The target is an anti-sigma factor from Gammaproteobacteria, a member of a protein class that restrains the sigma factors bacteria use to start transcription; the chain below may be one domain of it. The binder is a nanobody, a single antibody domain that usually grips its target with three loops, CDR1 to CDR3.

Target sequence: MDIKRTITECGDLIVKLNGDFDALSVAEIRPDFEAITAEVQQQIILDLRQVGFIDSSGIGAIVFLYKRLKAEGRGLELTGARGQPKQLLELLRIHQVISIR
Starting nanobody: EVQLQESGGGLVQAGGSLRLSCAASGRTSSIKLMGWFRQAPGKEREFVAEIILNVGIRYYADSVKGRFTISRDNAKNTVYLQMNSLKPEDTAVYYCAAIVVDDDLGLYWGQGTQVTVSS

This is the structural model for those sequences.
Amino acid sequence: MDIKRTITECGDLIVKLNGDFDALSVAEIRPDFEAITAEVQQQIILDLRQVGFIDSSGIGAIVFLYKRLKAEGRGLELTGARGQPKQLLELLRIHQVISIR
Amino acid sequence: EVQLQESGGGLVQAGGSLRLSCAASGRTSSIKLMGWFRQAPGKEREFVAEIILNVGIRYYADSVKGRFTISRDNAKNTVYLQMNSLKPEDTAVYYCAAIVVDDDLGLYWGQGTQVTVSS
Repeated sequence: MDIKRTITECGDLIVKLNGDFDALSVAEIRPDFEAITAEVQQQIILDLRQVGFIDSSGIGAIVFLYKRLKAEGRGLELTGARGQPKQLLELLRIHQVISIR
Repeated sequence: EVQLQESGGGLVQAGGSLRLSCAASGRTSSIKLMGWFRQAPGKEREFVAEIILNVGIRYYADSVKGRFTISRDNAKNTVYLQMNSLKPEDTAVYYCAAIVVDDDLGLYWGQGTQVTVSS
């Protein structure tokens, strides 16, 4: 799992994930997600365009990030999901809790 | 709060079968997904199978496709993993997981059940 970070002109953080979002990749990127929760950007955009598969561990990592940010009044948005990740997010109705664009 | 209790693990010879159960209790009406993961000694926990409860759609890891079947008992908030044609490489602790989606989000894990497949 590769992770790339970009700060927009508005100060939002875009986090791009590349690879499968499973138990192994969650363990690899946990320090990056923890660092993001300790930073100052008010809005985080998690870009899933390059994610080919996501399981319940990957969903759990998104839940972790969402809850930590919400506790600080910060926002999380998901974008770019396609294929199996898009289908899973829709079937779980994640949009009822986390904004999806 | 959701609690998950696995059962059905044990020792079995290669080629044999086992059926694991995961019973959910607590705030079970908001569970949207239940699934199975496994962890062999010295390895990371890996995905095995999951079922989306409202529509019954199932996903499997390639390594178990055709041999394992996830199913559910709608009345009891219980999911099963039927494991057929077991191999020594299936030896692991098997964990149940649940995703809750309501006003908020939750991920819950069971304590695990050991499956040992002897040659």

Both chains are numbered straight along the sequences shown, without an antibody numbering scheme. Everything here, the structures as well as the binding outcomes, is computed rather than measured, and any of it may be wrong.

The site on the target is mostly helical. Its greasy part includes V63, L88, L91, L92, I94 and V97. Beside it lie a polar stretch around D55 and S56, and the positively charged K67.

In the starting model, the binder's L33 (CDR1) rests against the target's L92, while I52, V55 and I57 (CDR2) cover L91, with I52 also reaching L88. The side chain of E50 (CDR2) hydrogen-bonds to the backbone of S56, and Y59 (CDR2) lies on Q84 and hydrogen-bonds to Q87. In CDR3, I99 meets S56 and I59, L105 sits among V63, V97 and I98 while its backbone hydrogen-bonds to K67, and L107 touches G60. The framework adds F37, E44 and F47, which meet the target around L24, F53 and D55 to S57.

Each variant below is built on the parent, the best design so far. A variant replaces the parent only if it is predicted to improve on it.

### Variant 1: L33I + D104E

This pair of swaps, one in CDR1 and one in CDR3, is predicted to weaken binding, so the parent stays. In the parent, L33 rests on the target's L92, and D104 makes only slight contact with Y66, K67, K70 and V97. I33 still reaches L92, but E104 has no lasting contact with the target. Glutamate keeps aspartate's negative charge on a longer, more flexible chain, which may be harder to hold in place. The two swaps come together, so neither can be blamed alone.

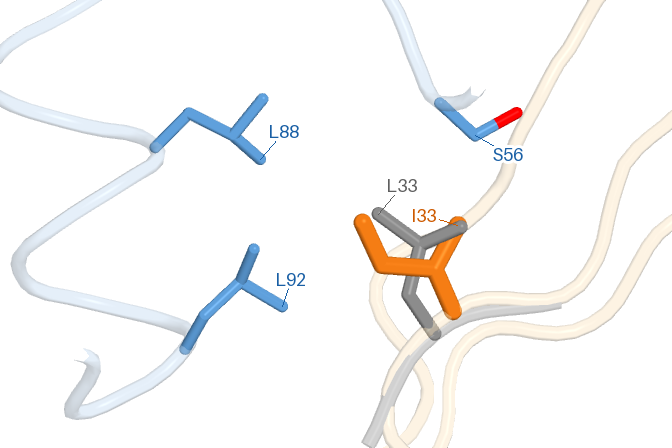
Close-up of L33I, with the old side chain in gray, the new one in orange and the target's S56, L88 and L92 in blue. Throughout, dashed lines are the polar contacts of just the one model drawn; the description keeps to bonds found in a majority of the models.

### Variant 2: N54H

Swapping N54 for histidine in CDR2 is predicted to be neutral, and the parent is kept. The asparagine only grazes the target's L91, whereas H54 lies firmly against it. The added contact brings no predicted gain, perhaps because a partly polar ring gets little from a greasy leucine.

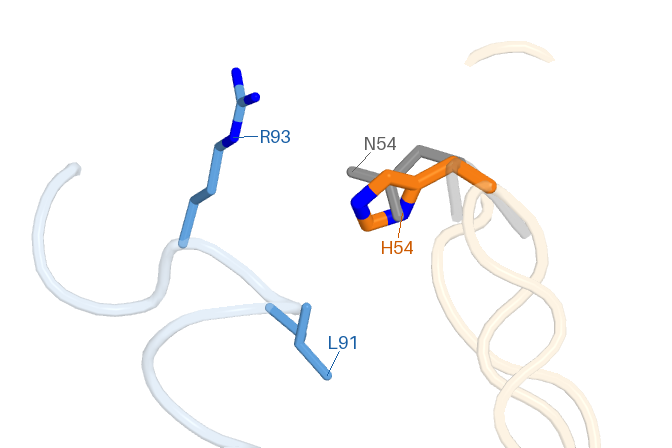
Close-up of N54H, with the target's L91 and R93 drawn.

### Variant 3: Y59K + L105H

Together, these swaps in CDR2 and CDR3 are predicted to be strongly deleterious, and the parent carries on unchanged. The parent's Y59 lies on the target's Q84 and hydrogen-bonds to Q87, while L105 fills a greasy spot between V63, V97 and I98. In the variant, neither new side chain can be placed with confidence. Lysine gives up the tyrosine's aromatic ring, and histidine puts a more polar group among greasy neighbors, so either could plausibly hurt. The pair doesn't show how the damage divides between them.

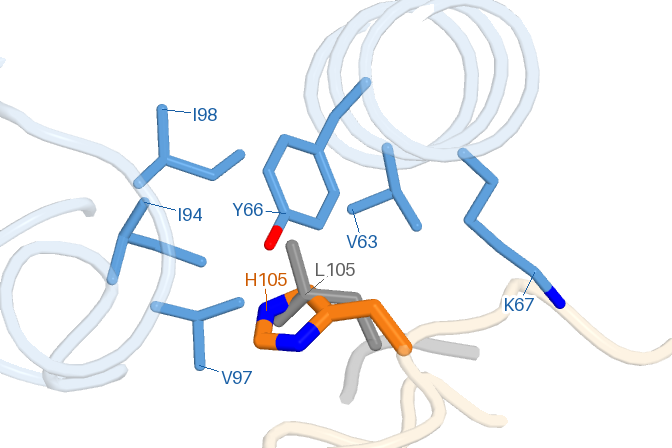
Close-up of L105H, with the target's V63, Y66, K67, I94, V97 and I98 drawn.

### Variant 4: L33I + V101I

L33I returns here with a CDR3 partner, and the pair is predicted to be damaging; the parent stands. L33 sits on the target's L92 in the parent, and V101 lightly brushes L92, R93, I94 and V97. The model gives no trustworthy position for either isoleucine, so the contacts can't explain the loss. Nor can the result be pinned on V101I, since L33I was also present in the first weakened pair.

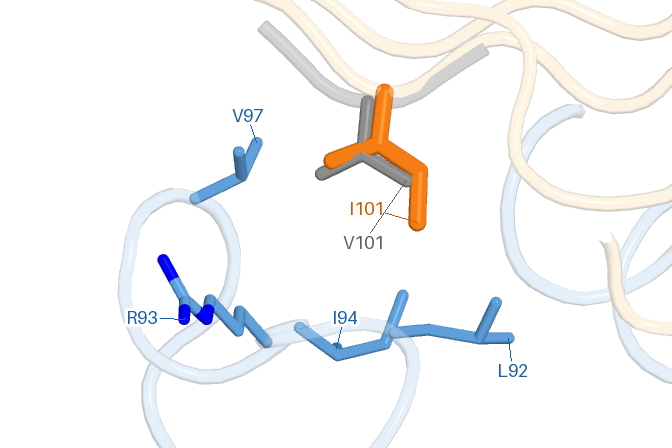
Close-up of V101I, with the target's L92, R93, I94 and V97 drawn.

### Variant 5: L33F

With phenylalanine in place of L33, predicted affinity falls sharply, and the parent is retained. The leucine's contact with the target's L92 is replaced by a ring whose placement is uncertain. Phenylalanine is just as greasy but bulkier, so a likely reason is that this part of the interface lacks room for it.

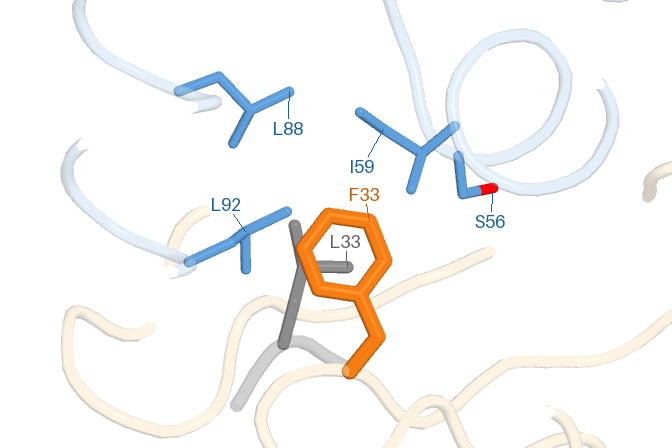
Close-up of L33F, with the target's S56, I59, L88 and L92 drawn.

### Variant 6: D104T + G106D

This CDR3 pair is expected to be a stronger binder, and it becomes the new parent. Before the change, D104 lies loosely near the target's Y66, K67, K70 and V97, and G106, which has no side chain, only skims V63 and K67. Afterward, T104 keeps a faint touch on V97, while D106 forms a salt bridge with K67. The neighboring L105 also gains contact with I94. Opposite charges attract, so the new salt bridge is a natural candidate for the gain, but the two swaps arrive together and the credit can't be divided.

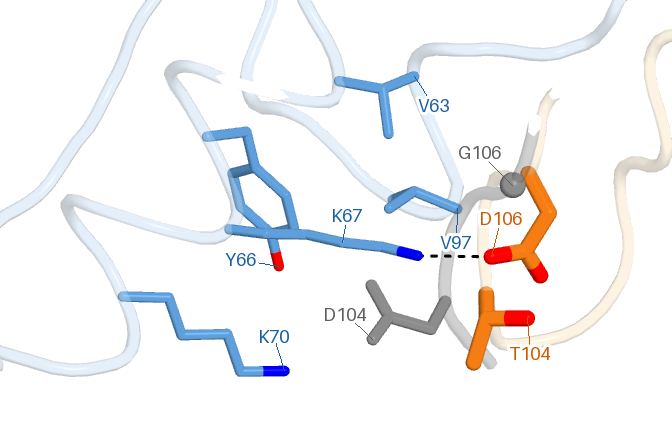
Close-up of D104T and G106D, with the target's V63, Y66, K67, K70 and V97 drawn.

### Variant 7: L33I

Now tested alone, on the new parent, L33I is predicted to weaken binding. It is not carried forward. Both the leucine and the isoleucine rest on the target's L92, so the contacts don't account for the drop. The two side chains are equally greasy and have the same number of atoms, which leaves shape as the likely difference: isoleucine branches closer to the backbone. This result also suggests that L33I contributed to the losses in the two earlier pairs.

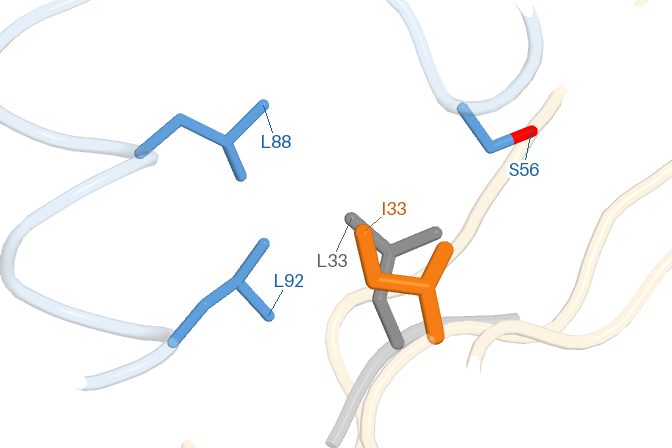
Close-up of L33I on the updated parent, with the target's S56, L88 and L92 drawn.

### Variant 8: K32V

K32, next door in CDR1, becomes valine, and the swap is predicted to be deleterious. The parent is unchanged. The lysine only skims the target's L92, while V32 settles fully against it. Yet elsewhere F37 loses its contacts with A23 and D55, and F47 loses F53. The local gain seems to cost the framework its hold, though the model doesn't show how one leads to the other.

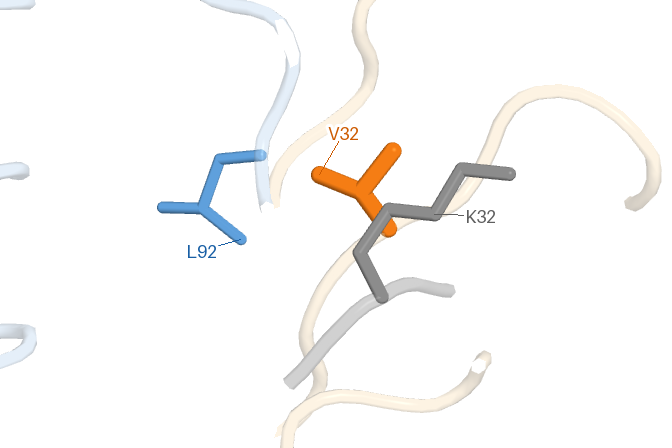
Close-up of K32V, with the target's L92 drawn.

### Variant 9: K32I

Isoleucine at the same position is predicted to be severely damaging, and the parent remains in place. K32's light touch on the target's L92 gives way to a side chain with no reliable position. As with valine, a charged side chain has been traded for a greasy one, and this spot may be too exposed to water to reward that.

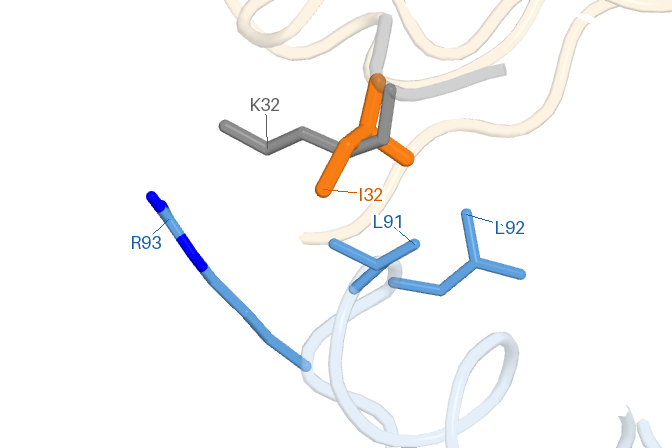
Close-up of K32I, with the target's L91, L92 and R93 drawn.

### Variant 10: E50F

Replacing E50 in CDR2 with phenylalanine is predicted to weaken binding, so the swap is dropped. In the parent, E50 touches the target's D55, and its side chain hydrogen-bonds to the backbone of S56. F50 touches D55, S56 and L88, and L33 gains contact with S56. Against that, F37 loses A23 and D55, and F47 loses F53. Phenylalanine's side chain can't make the glutamate's hydrogen bond, and the extra contact apparently doesn't make up for it in this polar corner.

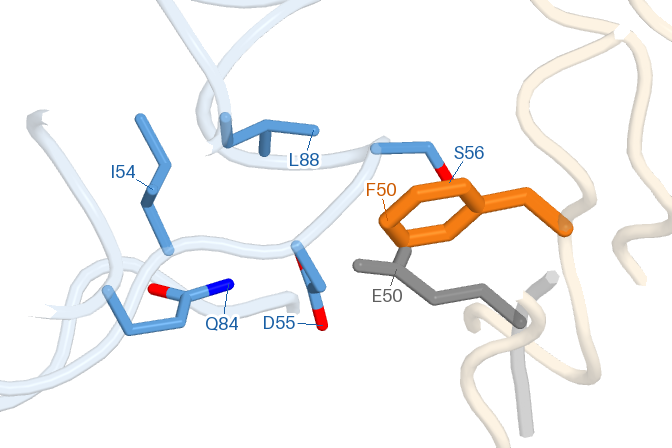
Close-up of E50F, with the target's I54, D55, S56, Q84 and L88 drawn.

### Variant 11: V101W + L105W

Two tryptophans enter CDR3 at once, and the pair is predicted to be tolerated without any advantage. The parent holds its place. V101 had only loose contact with the target's L92 and R93, whereas W101 lies on Q96 and V97. W105 keeps V63 and I94, trades V97 and I98 for L92, and retains the backbone hydrogen bond to K67. Both new side chains are large, greasy and aromatic, and they find partners here, but new contacts are offset by lost ones. Any opposing effects of the two swaps would be hidden.

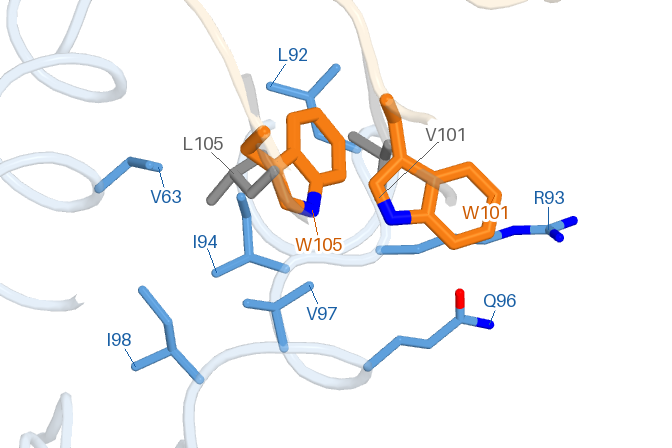
Close-up of L105W and V101W, with the target's V63, L92, R93, I94, Q96, V97 and I98 drawn.

### Variant 12: K32F

A third greasy replacement for K32, this time aromatic, is expected to be a weaker binder. The parent goes on as before. Where the lysine grazed the target's L92, F32 lies against both L92 and R93. More contact again fails to help, which fits the idea that this position does better with a charged side chain than with a greasy one.

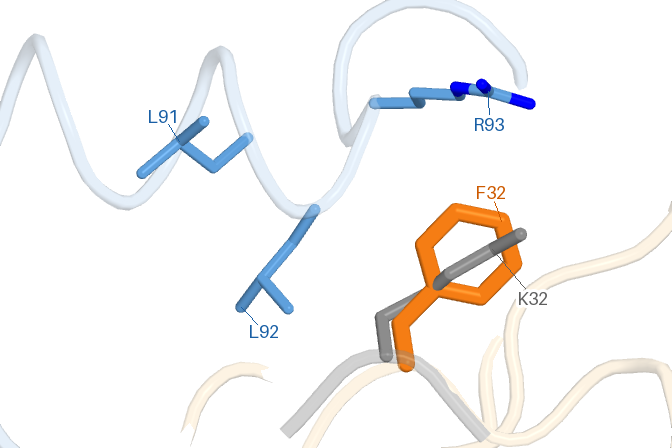
Close-up of K32F, with the target's L91, L92 and R93 drawn.

### Variant 13: T104N

Swapping T104 for asparagine in CDR3 is predicted to be neutral, and the parent keeps its threonine. Either side chain makes only a passing touch on the target's V97. Both are small, polar and uncharged, so a similar result is unsurprising.

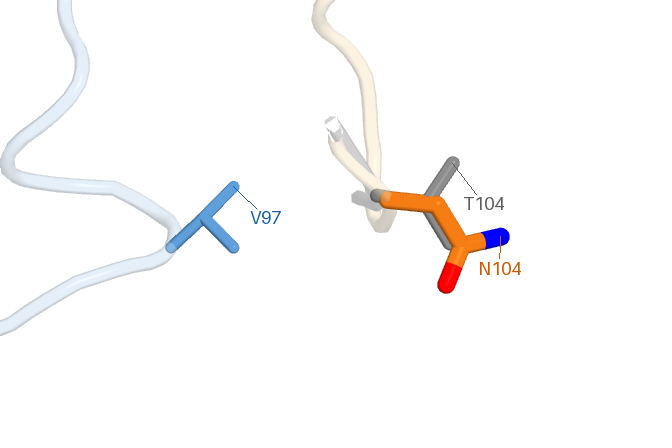
Close-up of T104N, with the target's V97 drawn.

### Variant 14: S29D

S29 in CDR1 becomes aspartate, with no predicted change in affinity, and the parent stays. Neither side chain has a lasting contact with the target. The added negative charge probably sits too far from the interface to matter.

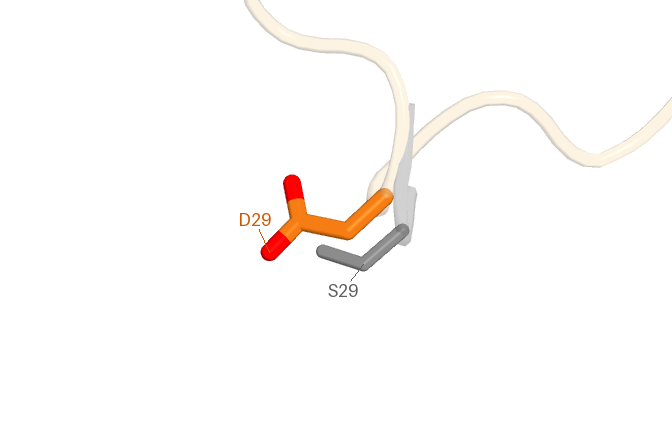
Close-up of S29D, with no target residue near enough to be drawn.

### Variant 15: L105V

With valine in place of L105 in CDR3, predicted affinity rises by a large margin, and this variant becomes the parent. The leucine touches the target's V63, I94, V97 and I98. V105 keeps the first three and loses I98, while its backbone still hydrogen-bonds to K67. Away from the swap, F37 loses contact with S56. Valine is greasy enough for these neighbors, but it makes fewer contacts than leucine did, so the contacts don't explain so large a gain.

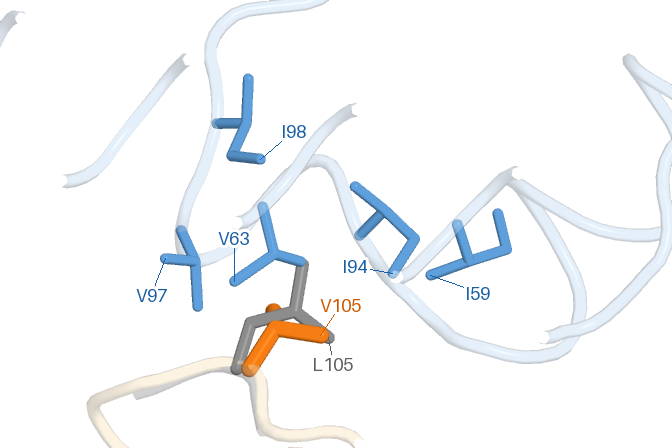
Close-up of L105V, with the target's I59, V63, I94, V97 and I98 drawn.

### Variant 16: I52V

This CDR2 swap, which shortens the side chain by one carbon, is predicted to be advantageous and is carried forward as the new parent. I52 touches the target's L88 and L91, while V52 keeps only L91. Meanwhile the binder's L33 gains S56 and L88. A plausible reading is that the smaller valine leaves room for L33 to take over L88.

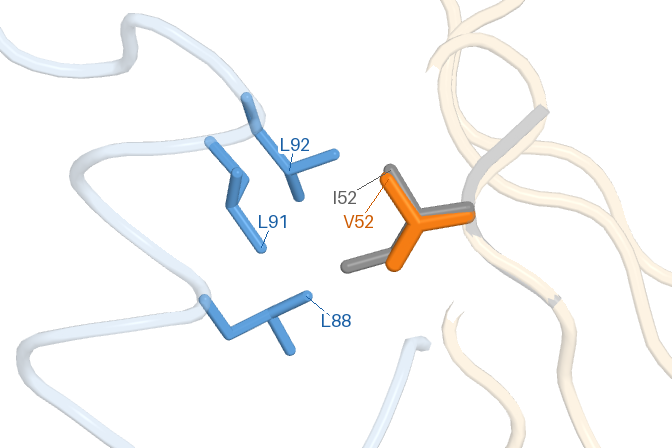
Close-up of I52V, with the target's L88, L91 and L92 drawn.

### Variant 17: L33M

Methionine at position 33 is predicted to be neutral, so the parent keeps its leucine. Both side chains touch the target's S56, L88 and L92, though E50 loses contact with D55 in the variant. Methionine is greasy, unbranched and close to leucine in size, which may be why it substitutes so evenly.

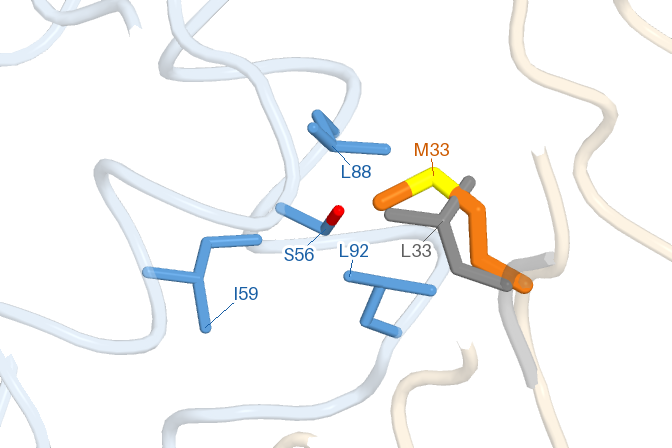
Close-up of L33M, with the target's S56, I59, L88 and L92 drawn.

### The final design

The overall best is the parent after I52V. It carries four changes from the start, I52V, D104T, L105V and G106D, and is predicted to bind far more strongly than the starting nanobody.

Final nanobody: EVQLQESGGGLVQAGGSLRLSCAASGRTSSIKLMGWFRQAPGKEREFVAEIVLNVGIRYYADSVKGRFTISRDNAKNTVYLQMNSLKPEDTAVYYCAAIVVDDTVDLYWGQGTQVTVSS

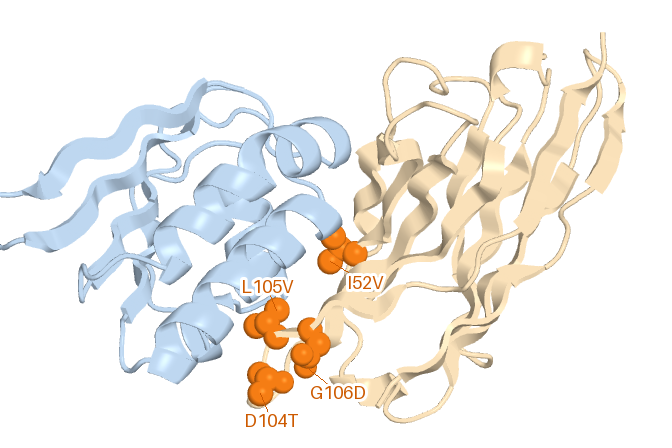
The whole final complex, with the target in pale blue, the binder in pale orange and the side chains that differ from the start as orange spheres.

### What this target wants from a binder

The predictions favor matching each part of the site with its own chemistry. On the greasy surface around the target's L88, L91 and L92, position 33 wants a side chain like leucine or methionine; isoleucine is predicted to be worse and phenylalanine much worse. Valine is favored at position 52, and V55 also rests on L91, though it was never varied.

Near V63, I94 and V97, position 105 favors a compact, greasy valine. Tryptophan was tolerated there only alongside V101W, and histidine was part of a pair that failed badly, so neither is judged alone.

Polar and charged contacts matter too. E50 is worth keeping for its hydrogen bonds at S56, since phenylalanine is predicted to be worse. An acidic residue at 106 can pair with K67, although its benefit was seen only together with D104T. Y59 lies on F53 and Q84 in the final model, and losing it may be costly, but it was changed only alongside L105H.

Position 32 is best left as lysine: valine, isoleucine and phenylalanine are all predicted to hurt, even where they touch more of the target. F37, E44, F47, I99 and L107 complete the modelled interface, but they were never varied, so keeping them is the cautious choice rather than a tested one.

The main thing to avoid is judging a swap by contact alone. More contact at positions 32, 50 and 54 brought no predicted gain, while the smaller side chains at 52 and 105 did.